# Nanobody substitutions against a UPF0235 protein

The target is ENW98_07385, a UPF0235 family protein from Chloroflexota. The site combines a strand, nearby loops and one face of a helix.

Target sequence: MLYGRPSVRMHTQIMVQVQPNASRDEVKGFQDGILRVRIAAPPVEGKANKRLIEFLSEVLHVPKTRITLKKGLSSKRKSVTIEGLTMAEISERVNSI

Starting nanobody: QVQLVETGGGSVQAGDSLTLSCAASERLTRSNVVGWYRQVPGKEREPVAALFPAFNATNYADSVEGRFTISRDNAKNTMYLRMSSLKPEDTAVYYCAAGWIRRYRLTYDYWGQGTQVTVSS

Numbering runs sequentially along each chain and follows no antibody scheme. All structures and effects on binding are computed, not measured.

At the start, the binder's Thr58, Tyr60 and Asp62 form backbone hydrogen bonds with the target's strand at Gln13, His11 and Arg9. CDR2 side chains gather around target Met87, while CDR3 rests on the same helix.

## F52Y

Introduced into this binder, F52Y is predicted to be neutral for binding. In CDR2, tyrosine lies against target Met87 as Phe52 does, and its hydroxyl finds no target partner. Elsewhere, binder Ala57 loses contact with target Ile14, and binder Asn59 loses its hydrogen bond to target Thr12. Phe52 stays.

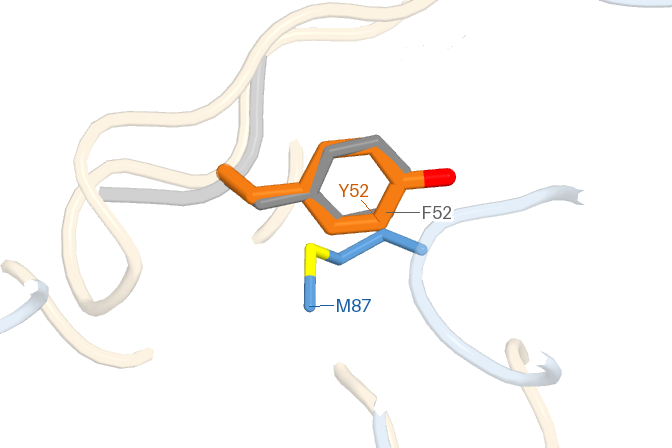
F52Y beside target Met87, with the old side chain gray, the new one orange and target residues blue. Dashes in these pictures mark polar contacts in a single prediction; only those that persist from model to model count as bonds in the text.

## I101V

Under I101V, predicted affinity goes down. Ile101 in CDR3 rests on target Ala88, which valine, one carbon smaller, only grazes. Binder Ala57 also loses target Ile14. The shorter reach probably loosens packing against the helix, and the variant is dropped.

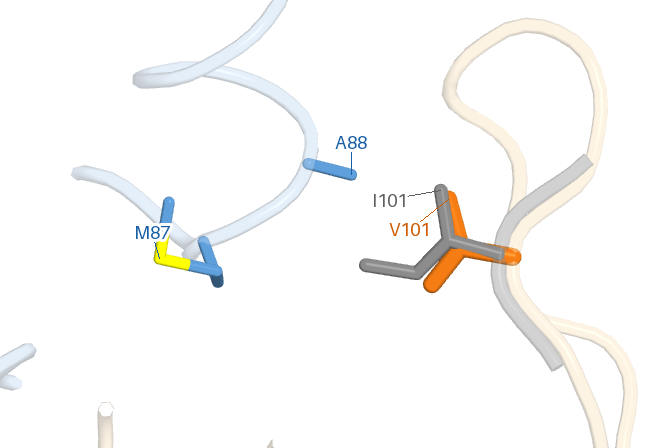
I101V beside target Met87 and Ala88.

## F55W

The F55W form is expected to grip the target about as tightly. Phe55 in CDR2 contacts target Phe30, Met87 and Ser91, and tryptophan keeps all but the serine. Its larger aromatic surface may offset that loss. The starting design remains the best so far.

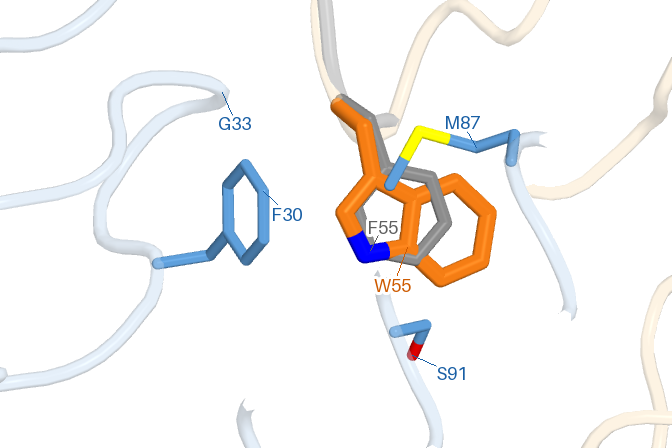
F55W among target Phe30, Gly33, Met87 and Ser91.

## F55L, T58E and Y104G

By the model's reckoning, this variant is a weaker binder than the best design so far. Binder Leu55 loses target Ser91, while Glu58 preserves the backbone bond to target Gln13. In CDR3, Tyr104 covers target Ser91 and Glu92, whereas glycine merely brushes the helix. Binder Asn59 gains contacts with target Thr86 and Met87, and Ala57 loses target Ile14. Removing both aromatic rings is a plausible cause, and none of the substitutions is kept.

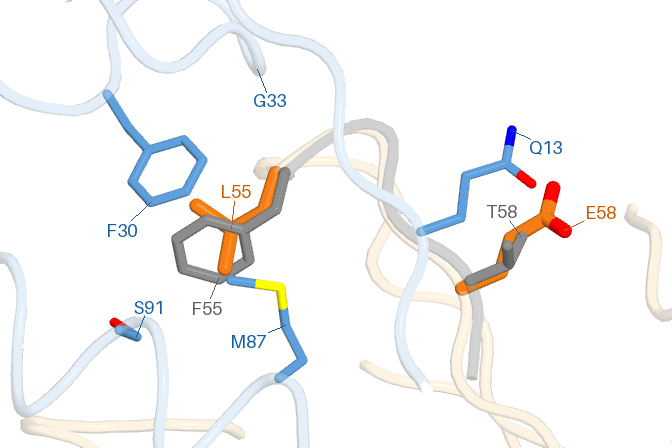
F55L and T58E with target Gln13, Phe30, Met87 and Ser91.

## R30S, F55N and N56D

Bearing these substitutions, the binder is predicted to bind far less strongly, and the set is discarded. Beforehand, Arg30 in CDR1 hardly reaches target Asp32, while Asn56 in CDR2 hydrogen-bonds to the backbone of target Asp32 and Gly33. The variant has no reliable placement, so explanations are tentative: Asn55 brings a polar group to a hydrophobic patch, and Asp56 may repel target Asp32.

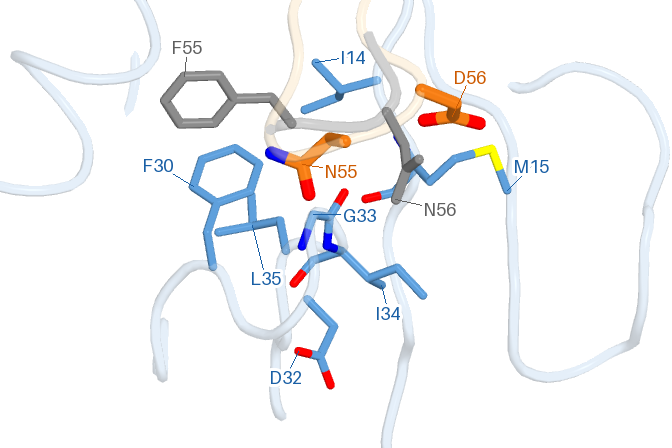
F55N and N56D, laid onto the earlier design's pose, near target Phe30, Asp32 and Gly33.

## F55L, N59K and I101P

Introduced together, these substitutions are a large setback for predicted binding and are not kept. The binder's position becomes uncertain. Lysine may be too long to replace CDR2's Asn59, which hydrogen-bonds to target His11 and Thr12. Proline may also distort CDR3, and leucine removes the ring beside target Phe30.

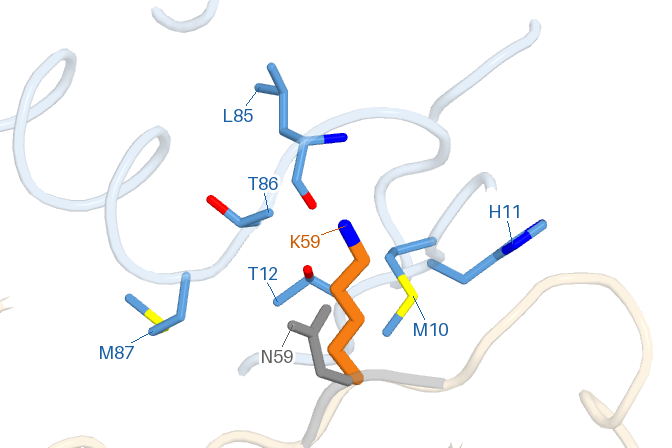
N59K, laid onto the earlier design's pose, near target Met10, His11 and Thr12.

## F55L

Under F55L alone, computed affinity falls, so Phe55 stays. Leucine still touches target Phe30 and Met87 but not Ser91, and binder Ala57 loses target Ile14. Tryptophan gives up the same serine contact without penalty, which suggests that a broad aromatic surface matters more.

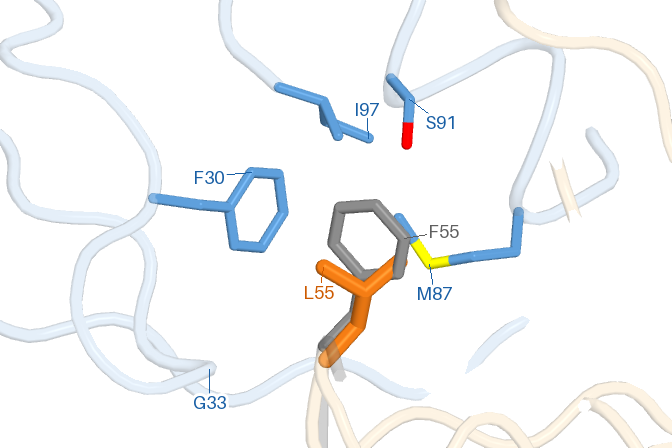
F55L among target Phe30, Met87 and Ser91.

## F52Y, F55A and Y104H

This form is expected to grip far less tightly and is set aside. No dependable bound arrangement emerges. F52Y alone is neutral, so suspicion falls on stripping the Phe55 ring from target Phe30 and Met87, although this variant cannot separate that from Y104H.

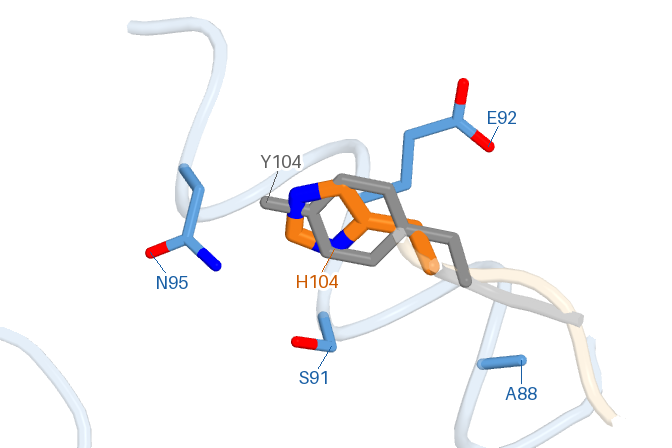
Y104H with target Ala88, Ser91, Glu92 and Asn95.

## T58L

By the model's reckoning, T58L binds about as well as the best design so far, which stays unchanged. Position 58 bonds to target Gln13 through its backbone, which probably explains the tolerance. Binder Glu65 gains a salt bridge to target Lys70, while Ala57 loses target Ile14.

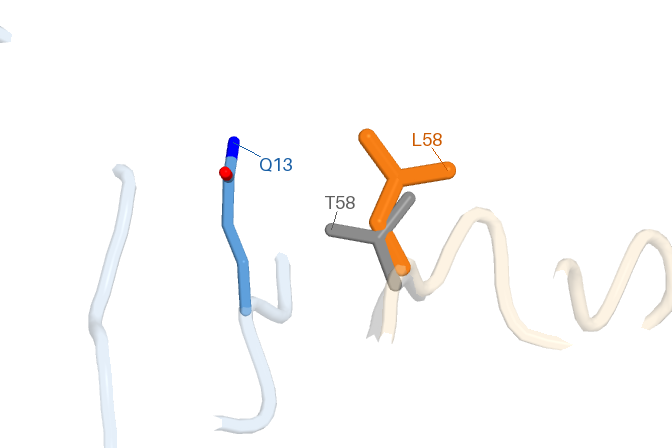
T58L beside target Gln13.

## F55T, I101M and Y104Q

Bearing these substitutions, the binder has much weaker predicted binding and cannot be placed with confidence. All three positions contact the target helix beforehand. Trading two rings for smaller polar groups, and isoleucine for flexible methionine, may undo that packing. None carries forward.

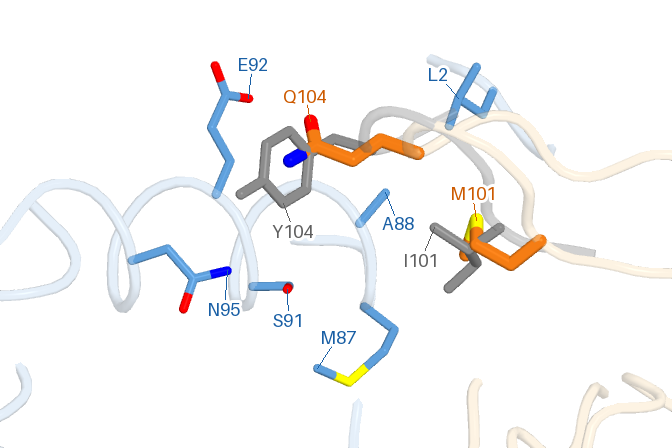
Y104Q and I101M with target Met87, Ala88, Ser91 and Glu92.

## N59V

Introduced alone, N59V is a setback for modelled binding and is dropped. Binder Asn59 touches target Met10 and hydrogen-bonds to Thr12 and the His11 backbone. Valine sits against Met10 and Thr12, but its side chain cannot hydrogen-bond, a likely cost beside these polar groups.

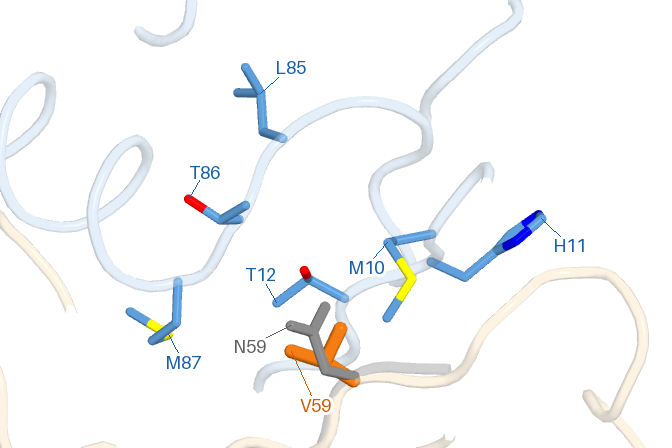
N59V beside target Met10, His11 and Thr12.

## F55M, Y104K and R105F

Under these substitutions, predicted affinity drops sharply, and the set is rejected. Arg105 in CDR3 has no persistent target contact to lose, whereas Phe55 and Tyr104 both lie against the helix. Losing their rings may be responsible, but the modelled complex is too uncertain to tell.

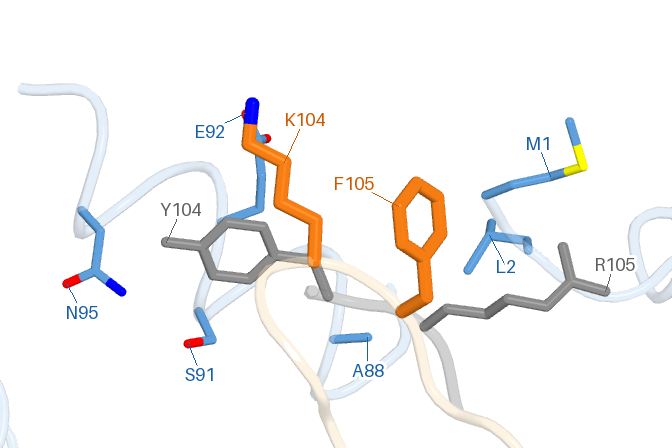
Y104K and R105F with target Leu2, Ser91, Glu92 and Asn95.

## N59T

The N59T form is predicted to grip the target more tightly and becomes the best design so far. Threonine keeps the contact with target Met10 and the hydrogen bond to Thr12, but loses the bond to His11. It is branched like valine, so its hydroxyl probably separates those two outcomes. The contacts alone do not explain its advantage over asparagine, though threonine's preference for strands may contribute.

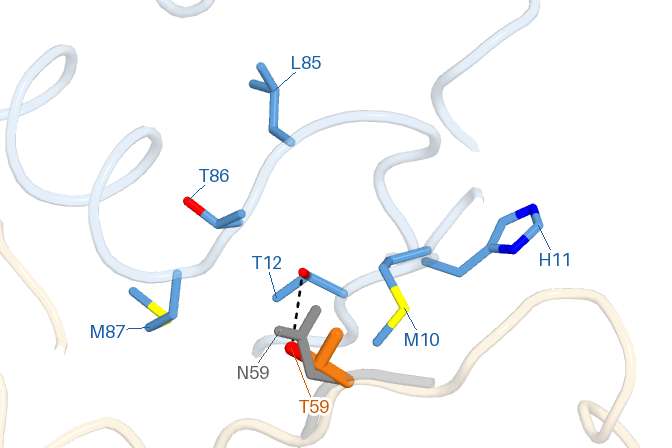
N59T beside target Met10, His11 and Thr12.

## I101L

By the model's reckoning, adding I101L gives a stronger binder than the best design so far, and it carries forward with N59T. In this background, both isoleucine and leucine touch target Met87 and Ala88. With size and partners unchanged, moving the branch point may simply improve the fit.

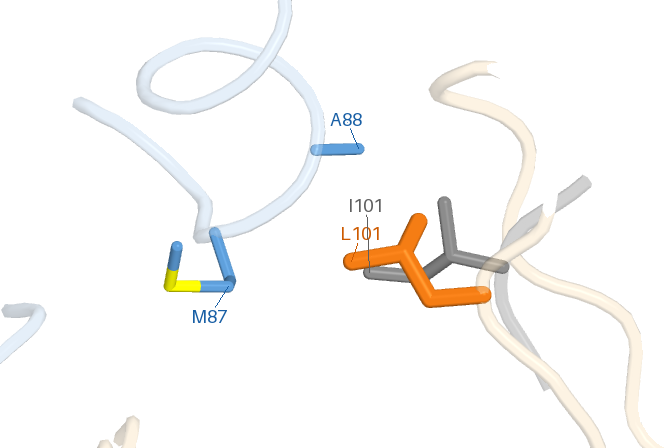
I101L beside target Met87 and Ala88.

## A57L

Bearing A57L, the binder is expected to bind far less strongly, with no trustworthy placement. Ala57 in CDR2 tucks its methyl group against target Met87, next to the paired strands. Leucine probably overfills that space, so alanine stays.

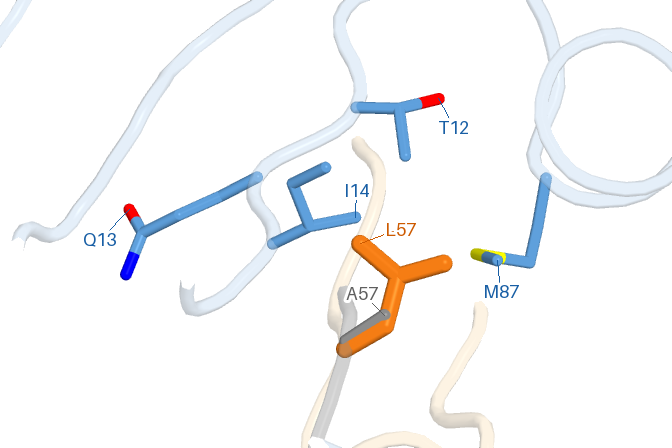
A57L, laid onto the earlier design's pose, near target Thr12, Ile14 and Met87.

## F52V, A57Y and T59H

Introduced together, these substitutions are a major setback for predicted binding and are discarded. Beforehand, binder Phe52 and Ala57 contact target Met87, and Thr59 contacts target Met10. The new contacts cannot be assigned reliably. Crowding by Tyr57 would agree with A57L, but the other two substitutions may also contribute.

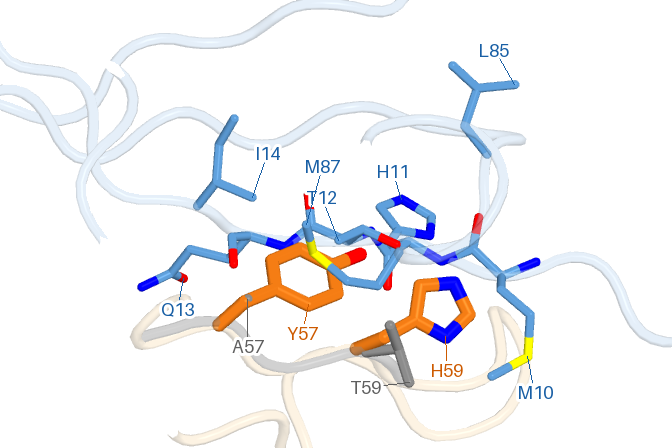
T59H and A57Y, laid onto the earlier design's pose, near target Met10, Thr12, Ile14 and Met87.

## T58V, W100F and Y104H

Under these substitutions, computed affinity goes up, and all three are kept. Binder Val58 retains the backbone bond to target Gln13 and now also packs against it. Position 100 in CDR3 makes no lasting target contact before or after.

Binder His104 preserves tyrosine's contacts with target Ser91, Glu92 and Asn95, and adds hydrogen bonds to Asn95 and to the side chain and backbone of Ser91. A ring that can both donate and accept hydrogen bonds plausibly suits this polar surface, but no variant isolates its contribution.

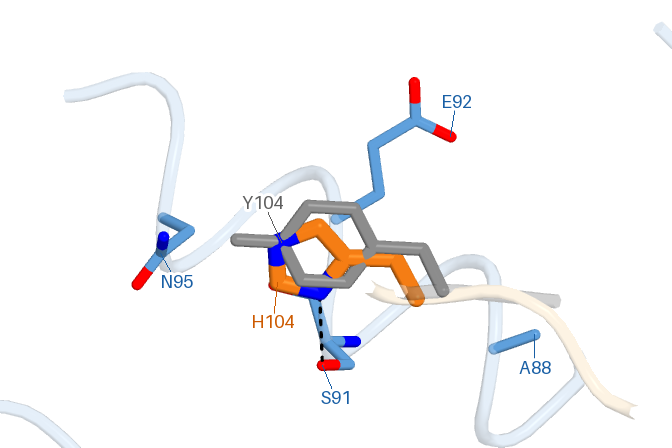
Y104H with target Ala88, Ser91, Glu92 and Asn95.

## The final design

The best design overall carries T58V, N59T, W100F, I101L and Y104H. It is predicted to bind far better than the starting nanobody, with a confidently modelled interface.

Final sequence: QVQLVETGGGSVQAGDSLTLSCAASERLTRSNVVGWYRQVPGKEREPVAALFPAFNAVTYADSVEGRFTISRDNAKNTMYLRMSSLKPEDTAVYYCAAGFLRRHRLTYDYWGQGTQVTVSS

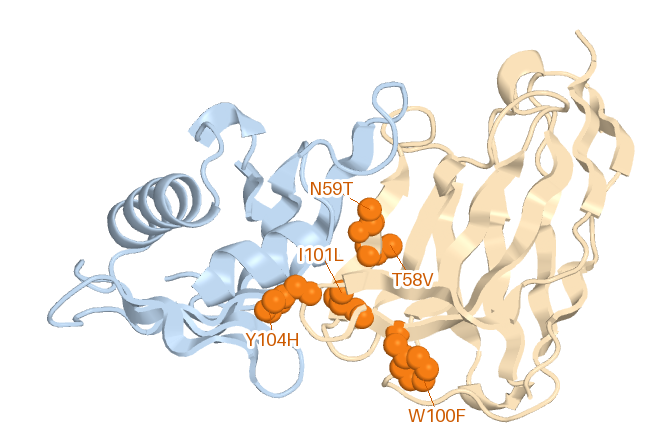
The final complex, with the target pale blue, the binder pale orange and side chains that differ from the start as orange spheres.

## What this target wants

The predictions favor a binder that pairs its backbone with the target's strand through positions 58, 60 and 62. Position 58 tolerates some variety, while position 59 does best with threonine, which is small and able to hydrogen-bond to target Thr12.

Around target Phe30 and Met87, the favored binder residues are aromatic at 52 and 55, alanine at 57 and leucine at 101. Binder Asn56 holds the backbone of the neighbouring target loop. Against target Ser91 and Asn95, the best combination places histidine at 104.

The predictions argue against bulk at binder position 57, a nonaromatic residue at 55, and valine at either 59 or 101.